# Mutational analysis of a nanobody designed against a bacterial TPR protein

The target was a bacterial protein containing tetratricopeptide repeats (TPRs), and the sequence used may represent a single domain of it.

Target sequence: MAELPDSIYGEIKRLCAVGDEHAERQAYPNAVASYWAAWDLLPEPKTEWNAATWILVAIGDANYLGEDYVAGRDNLSYAMRCPGAIGNPFIHLRLGQCQFEIGNFERAADELMRAYMGEGREIFDEDDPKYFQFLASRATDIQ

The binder was a nanobody (VHH) of 113 residues. Both chains were numbered sequentially, without an antibody numbering scheme.

Starting binder sequence: DVQLQASGGGSVQAGGSLRLSCVASQNLDDFYILGWYRQVPGSQRERVALIIGRRTTYAGSVEGRFTISRDNAKNSIYLQMNNLKPEDSAVYYCRAVSSGAYWGQGTQVTVSS

Backbone model:
Amino acid sequence: MAELPDSIYGEIKRLCAVGDEHAERQAYPNAVASYWAAWDLLPEPKTEWNAATWILVAIGDANYLGEDYVAGRDNLSYAMRCPGAIGNPFIHLRLGQCQFEIGNFERAADELMRAYMGEGREIFDEDDPKYFQFLASRATDIQ
Amino acid sequence: DVQLQASGGGSVQAGGSLRLSCVASQNLDDFYILGWYRQVPGSQRERVALIIGRRTTYAGSVEGRFTISRDNAKNSIYLQMNNLKPEDSAVYYCRAVSSGAYWGQGTQVTVSS
């Protein structure tokens, strides 16, 4: 298995930590910029690294929290090309929420169902209840 | 293959504190959901605390008393349990979720009156 060189990995982690500090202050555009700087350090092909996945997910999460739902949809969809993304309940949750907010309700229902199938109702508990209410309105046996 | 090793359980009197630890065999950034569950014999495992992305959530029965946290440098998640009550007695399990879900071995917490 190919691994990132330690120096590249260390700098990626540092930049992601800076991004996280921005996100904690709700400075989401600054967080996203720091995460993209980390992305730029990935060797080509960038989408084949485990770090590619968690960098894109950090970007998409910051996009969602900052209400940039189009960017969140695009970045989380791109993350699905990266290792370990398909089937990950959190990634499906955030993608589904972005799809909901931009009005892609069929895609939203599919992604939110995948999140529910992976972690159940509790993955929805800290977000606006509208997402679980929407899912429940479109599916039987959700409770 | 991901391994999670939970520790820190024990016996305390009501009102006491314990800190549970769970060490993962790989980078915590690979997991988007990290958490603690507990189980009393004869019951299903129940959620105690989760980290979901950047947010935490707690079961209502432990909110304000328990704190989940993580230390990426040590690949570890923690559960700080304060003001323990007899009803907190259970086997506690850590969990990490990526595209698959992984469980630690349980650690027993016993709180006596």

The site on the target spanned several helices and the loops beside them. It included a nonpolar patch formed by Trp54, Val57, Pro89, Phe90, Ile91 and Ile123, along with the acidic residues Asp20, Asp61, Glu119, Glu122, Glu126 and Asp127. All structures were computed, and every statement about binding is a prediction drawn from a modeled interface, not a measurement. Mutations were made only in the binder. Each variant was compared with the parent sequence, meaning the best design up to that point.

(1) The first variant was R54S+R95W. In CDR2 of the binder, Arg54 formed salt bridges with target Asp20 and Asp61, hydrogen bonded to Tyr35 and the Ala58 backbone, and touched Ala23. Binder Arg95, in CDR3, paired with target Glu119. The variant was predicted to bind far worse and was dropped. No reliable binding mode emerged, so new contacts could not be assigned. Removing positive charge from beside these carboxylates was a plausible cause, although the cost could not be divided between the mutations.

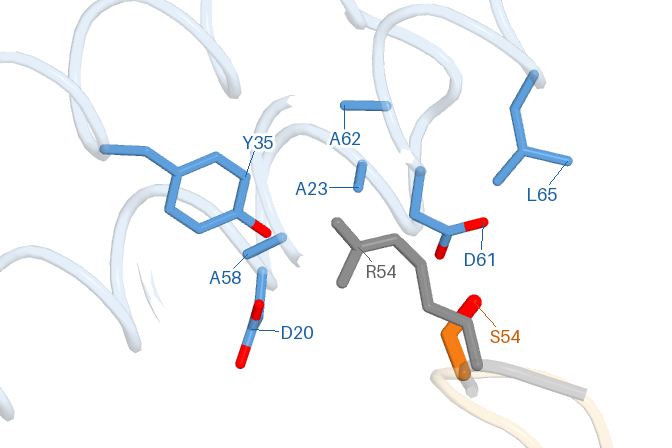
R54S laid onto the parent's pose near target Asp20, Tyr35 and Asp61, with the old side chain in gray, the new one in orange and target residues in blue. Only one of the repeated predictions is pictured each time, with dashes for its possible hydrogen bonds; only those that persist from model to model count as bonds in the text.

(2) Y32F+T57S removed a hydroxyl from CDR1 and a methyl group from CDR2. Binder Tyr32 lay against target Trp54, Val57, Asn88, Phe90 and Ile91, while binder Thr57 hydrogen bonded to target Glu126. Predicted affinity increased, and this variant became the parent sequence. Both new residues kept the contacts of the old ones, and binder Val97 additionally reached target Glu119. Phenylalanine may have suited the largely nonpolar surroundings better, since a buried hydroxyl without a partner is costly, but neither mutation was tested alone.

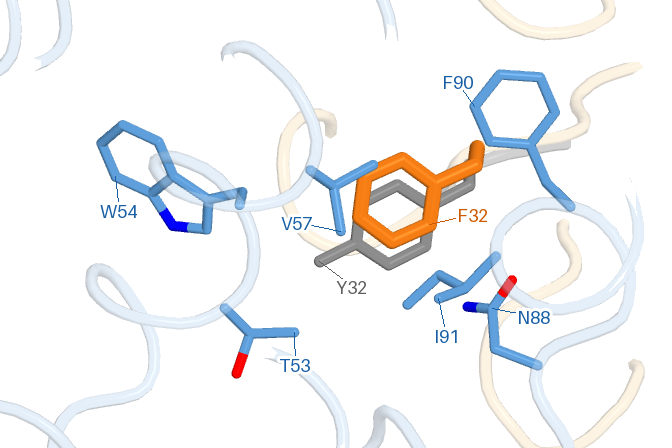
Y32F among target Trp54, Val57, Asn88, Phe90 and Ile91.

(3) F32W+G53Y enlarged two binder residues: Phe32, seated in the nonpolar patch, and CDR2 Gly53, which only grazed target Phe90. The pair was predicted to destabilize the complex greatly and was not retained. Trp32 gained target Thr53 but lost Phe90 and Ile91, and the new Tyr53 touched target Asp61 and Phe90. Binder Asp29, Ile33 and Arg54 each gave up some packing as well. The indole may have been too large for the space, or the two new rings may have crowded the same region.

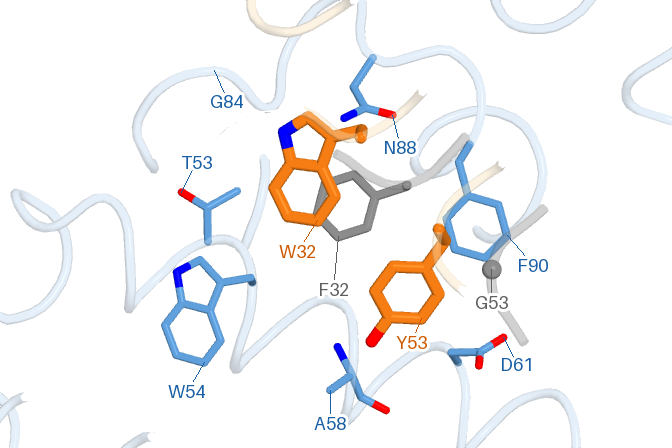
F32W+G53Y with target Thr53, Trp54, Asp61, Asn88 and Phe90.

(4) F32L exchanged the ring that contacted target Trp54, Val57, Asn88, Phe90 and Ile91 for a smaller aliphatic side chain. This variant ranked lower, and Phe32 stayed in the binder. Leu32 still met target Val57, Asn88 and Ile91 but no longer reached Trp54 or Phe90, and the contact between binder Val97 and target Glu119 disappeared. Hydrophobicity alone thus seemed insufficient, with a ring better able to span the gap between the target's aromatic residues.

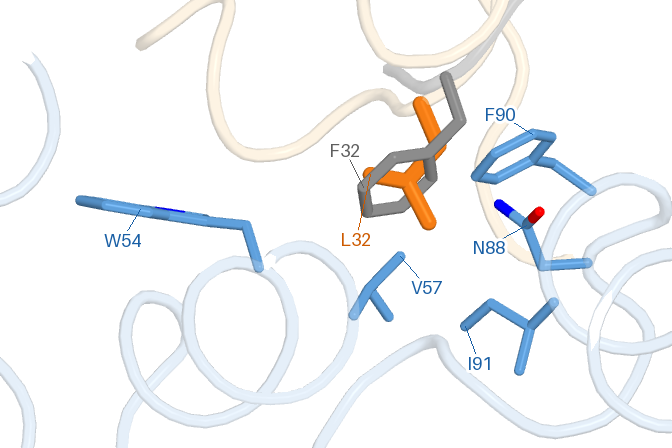
F32L with target Trp54, Val57, Asn88, Phe90 and Ile91.

(5) In G53S+S99T, binder Gly53 had only slight contact with target Phe90, and CDR3 Ser99 rested against target Gly84. Predicted affinity decreased sharply, so the parent sequence was kept. The complex could not be modeled with confidence, and the earlier contacts did not explain so large an effect from such small additions. A polar hydroxyl near Phe90 and a branched side chain against the target loop were both possible liabilities.

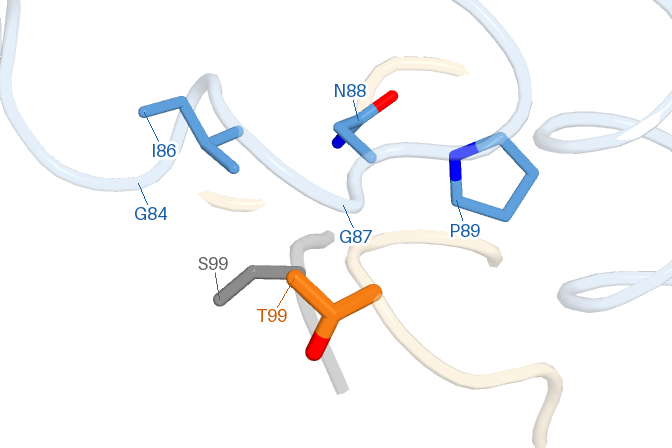
S99T beside the target loop containing Gly84, Ile86, Gly87 and Asn88.

(6) D29F+S98D altered CDR1 and CDR3. Binder Asp29 formed a salt bridge with target Lys13 and touched Trp54, while the backbone of binder Ser98 hydrogen bonded to target Asn88. Predicted binding was essentially unchanged, and neither mutation was adopted. Phe29 leaned against target Lys13 and Trp54, whereas Asp98 only brushed Gly87, Asn88 and Pro89. Binder Phe32 lost target Asn88, and binder Ser99 lost target Gly84. Nonpolar packing may have offset the missing polar interactions, or those interactions may have contributed little.

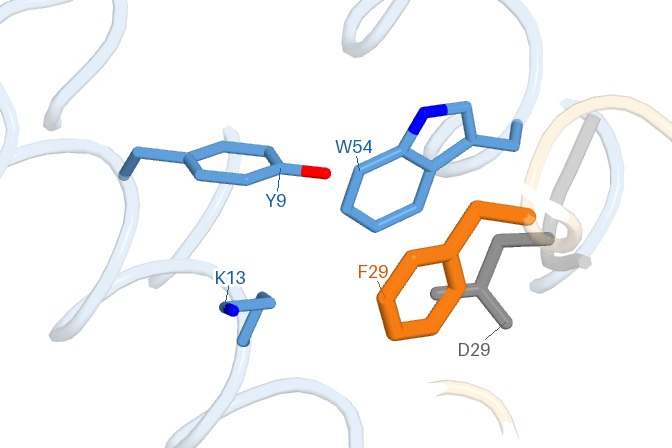
D29F near target Tyr9, Lys13 and Trp54.

(7) G53L+S98N replaced the binder glycine near target Phe90 and the serine whose backbone bonded to target Asn88. The combination was expected to hurt binding and was discarded. Asn98 preserved the backbone hydrogen bond, and Leu53 reached target Asp61 and Phe90. Nearby, binder Arg54 packed more closely against target Asp20, but binder Ile52 lost target Ile123, and binder Arg54 and Arg55 lost their hydrogen bonds to the target backbone at Ala58 and Glu126, respectively. These losses clustered in CDR2, suggesting that leucine shifted the loop without adding enough in return.

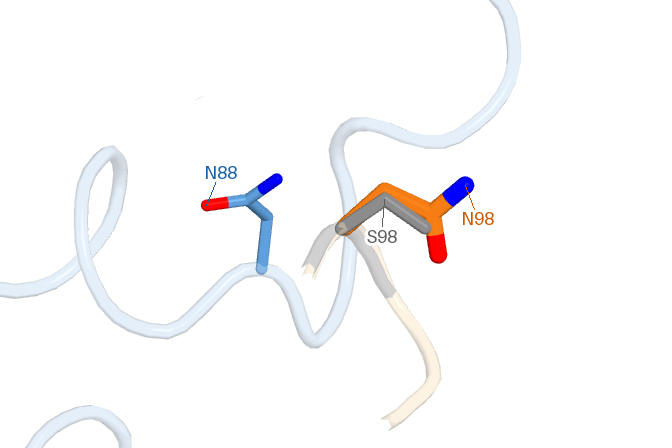
S98N next to target Asn88.

(8) D29Q+I52Y neutralized binder Asp29, the partner of target Lys13, and enlarged CDR2 Ile52, which sat against target Phe90 and Ile123. The variant ranked far lower and was set aside. It yielded no dependable arrangement of the two chains. Because variant 6 had lost the Asp29 charge without a net penalty, crowding by the tyrosine was the more likely explanation.

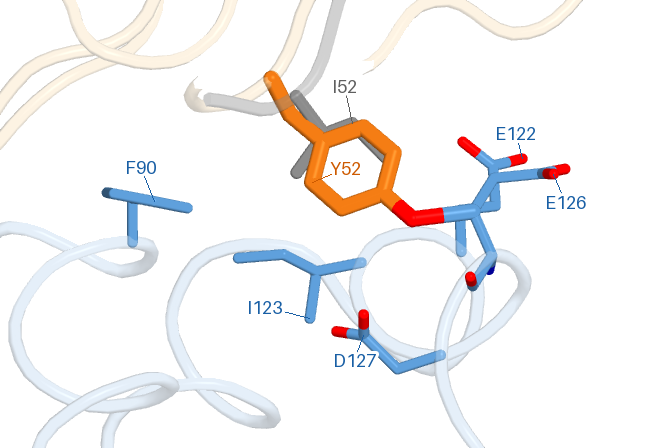
I52Y near target Phe90, Glu122, Ile123 and Glu126.

(9) I33L changed only the branching of a CDR1 side chain. In the parent sequence, binder Ile33 contacted target Phe90, Glu119 and Ile123. This single mutation was predicted to destabilize the complex severely, and isoleucine was retained. The modeling did not settle on a bound position. As the two residues have similar volume and hydrophobicity, shape probably mattered, either for the fit to the target or for the local conformation of the binder.

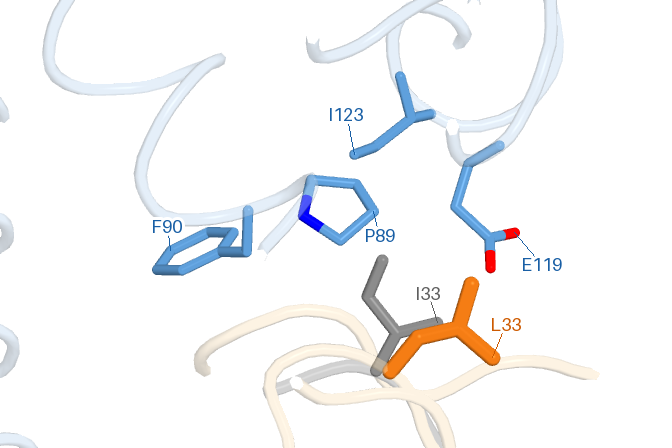
I33L laid onto the parent's pose, with target Pro89, Phe90, Glu119 and Ile123.

(10) R55K+R95K substituted lysine for two binder arginines. Arg55 in CDR2 formed a salt bridge with target Asp127 and hydrogen bonded to the Glu126 backbone, but also lay near the like charge of target Arg94. Binder Arg95 paired with target Glu119. The variant ranked about level with the parent sequence, which remained in place. Lys95 maintained the salt bridge, indicating that either cation could serve there. Lys55 kept only packing against target Glu126, and relief of the repulsion from Arg94 may have balanced its lost polar bonds.

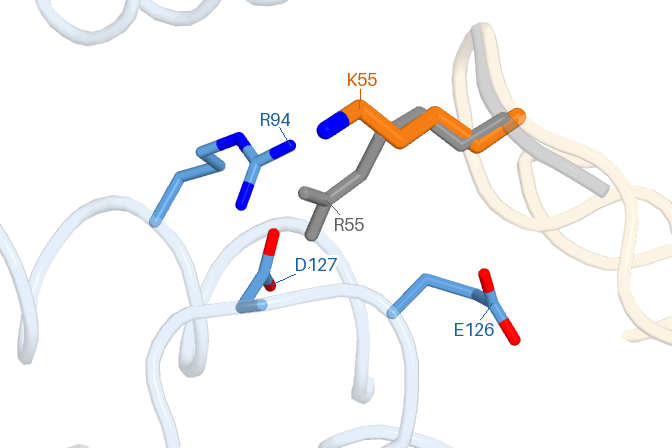
R55K with target Arg94, Glu126 and Asp127.

(11) I52F introduced a phenyl ring where binder Ile52 met target Phe90 and Ile123. A large decrease in affinity was predicted, and the mutation was rejected. No trustworthy model of the complex was obtained. Together with variant 8, this suggested that an aromatic ring, with or without a hydroxyl, was too bulky for the space that isoleucine occupied.

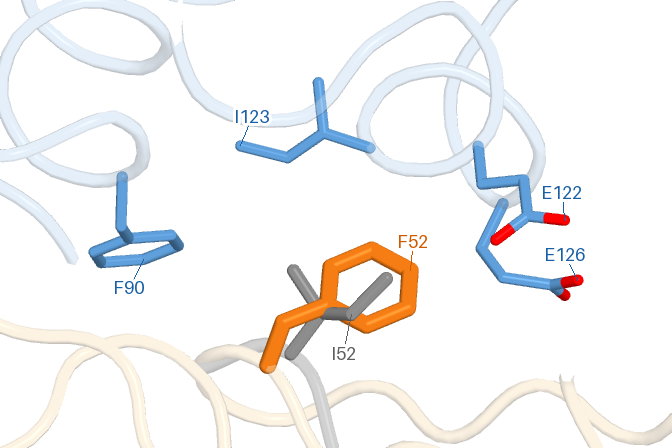
I52F laid onto the parent's pose, with target Phe90, Glu122, Ile123 and Glu126.

(12) G53Y+S98N combined two mutations previously tested with other partners. Binder Gly53 made minimal contact with target Phe90, and binder Ser98 bonded through its backbone to target Asn88. The variant was predicted to bind better and became the new parent sequence. Tyr53 lay across target Val57, Asp61 and Phe90 and hydrogen bonded to the Ala58 backbone, while binder Phe32 gained target Thr53. Asn98 made only glancing contacts, binder Arg54 lost target Ala23, and binder Arg54 and Arg55 again lost their bonds to the target backbone. Since variant 7 also carried Asn98, the comparison favored tyrosine over leucine at position 53, probably because the ring covered more of the helix. It also implicated Trp32, alone or together with Tyr53, in the result of variant 3.

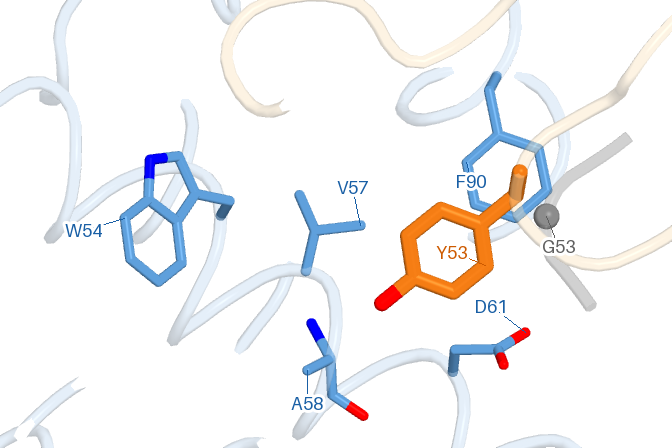
G53Y with target Trp54, Val57, Ala58, Asp61 and Phe90.

(13) Y53F removed the hydroxyl from binder Tyr53, which touched target Val57, Asp61 and Phe90 and bonded to the Ala58 backbone. Predicted affinity stayed about the same, so tyrosine was kept. Phe53 lost the hydrogen bond but added packing against target Trp54 and Ala58, while binder Asp29 lost its contact with Trp54. The ring therefore appeared to matter more than the hydroxyl.

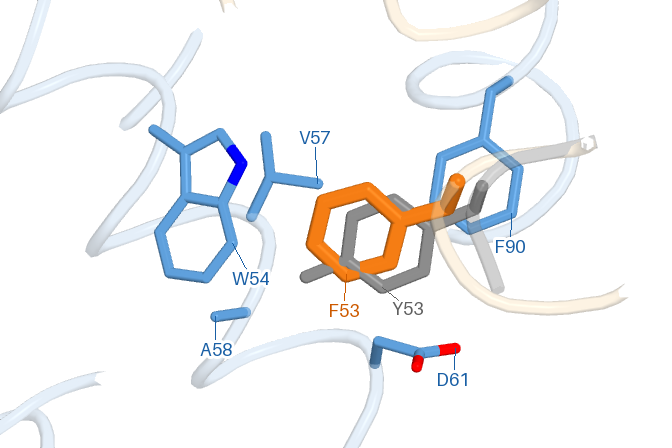
Y53F with target Trp54, Val57, Ala58, Asp61 and Phe90.

(14) R54L+V97I involved binder Arg54, still paired with target Asp20 and Asp61 and bonded to Tyr35, and CDR3 Val97, which touched target Pro89. These mutations were expected to hurt binding substantially and were not carried forward. Leu54 merely rested against target Asp20, and Ile97 contacted target Pro89 and Glu119. New interactions appeared elsewhere, including a hydrogen bond from binder Tyr37 to target Glu119 and a salt bridge from binder Arg47 to target Glu122, but evidently did not compensate. As in variant 1, stripping the acidic site of its arginine was a likely cause, though again not an isolated one.

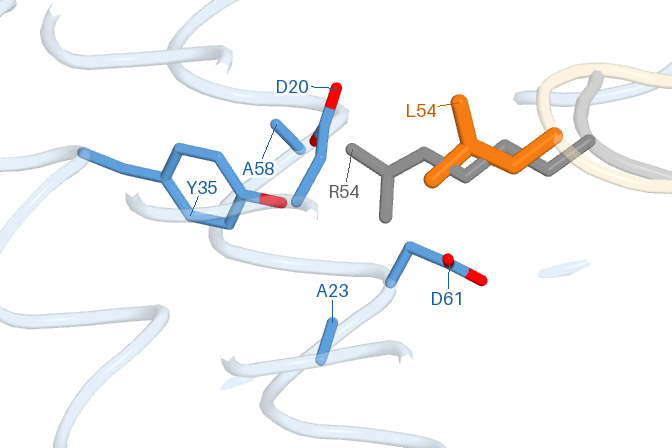
R54L near target Asp20, Ala23, Tyr35, Ala58 and Asp61.

(15) S57F+S99D replaced two binder serines: Ser57, which now simply abutted target Glu126, and Ser99, which touched target Gly84. The variant was predicted to bind much worse, leaving the parent sequence unchanged. Its placement on the target was too uncertain for contacts to be read. A bulky ring beside Glu126 or a carboxylate against the glycine-rich target loop could each have interfered. Both variants that altered Ser99 fared poorly, but each carried a second mutation.

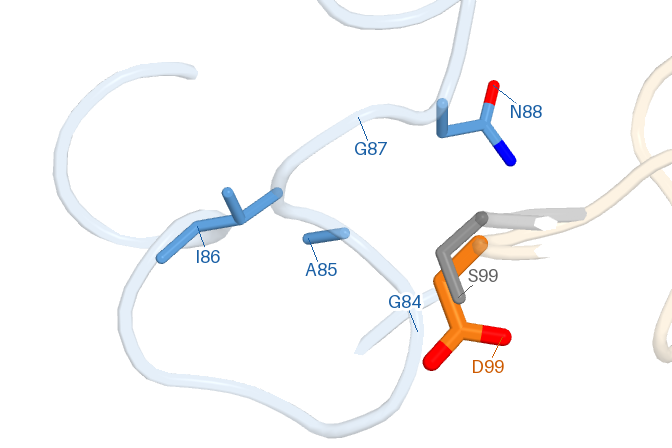
S99D laid onto the parent's pose, beside the target loop from Gly84 to Asn88.

(16) D30L made an acidic CDR1 residue nonpolar. Binder Asp30 had hydrogen bonded to target Trp54 in the starting design, but in the parent sequence it only touched target Asn50. The mutation was predicted to stabilize the complex greatly and was adopted. Leu30 nestled against target Asn50, Thr53 and Trp54, and its backbone hydrogen bonded to Asn88. Binder Arg55 regained its bond to the target Glu126 backbone, and binder Ser99 reached target Gly87. Binder Asn27 and Tyr53 lost their hydrogen bonds to target Tyr9 and Ala58, respectively, and binder Phe32 lost target Thr53. The gain probably came from replacing an unpaired charge with a side chain that extended the nonpolar contact around target Trp54.

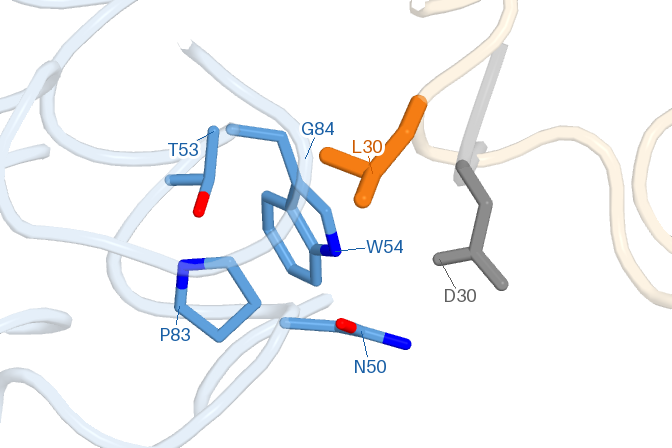
D30L with target Asn50, Thr53, Trp54, Pro83 and Gly84.

Variant 16 was the best design overall. It carried D30L+Y32F+G53Y+T57S+S98N, had a confidently modeled interface and was predicted to bind far better than the starting design.

Final binder sequence: DVQLQASGGGSVQAGGSLRLSCVASQNLDLFFILGWYRQVPGSQRERVALIIYRRTSYAGSVEGRFTISRDNAKNSIYLQMNNLKPEDSAVYYCRAVNSGAYWGQGTQVTVSS

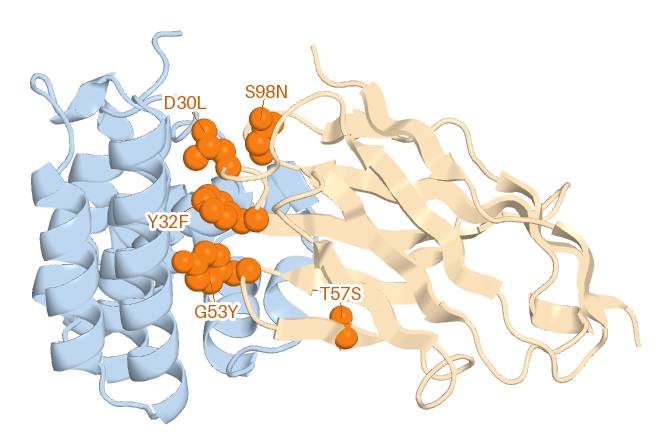
The final complex, with the target in pale blue, the binder in pale orange and the side chains that differ from the starting design as orange spheres.

Overall, the predictions favored closely fitted nonpolar side chains over the target patch from Trp54 to Ile123. On the binder, this meant leucine at position 30, phenylalanine at 32, tyrosine or phenylalanine at 53, and isoleucine at both 33 and 52. Around this core, they favored positive charge facing the target's acidic residues, with arginine at binder position 54 for Asp20 and Tyr35, and arginine or lysine at 95 for Glu119. Binder positions 29, 55 and 98 appeared more tolerant.

The clearest changes to avoid were leucine at binder position 32 or 33, an aromatic ring at 52 and a return to aspartate at 30. Paired mutations also argued, less directly, against tryptophan at 32, serine or leucine at 53, an uncharged residue at 54 and larger replacements for the serines at 57 and 99.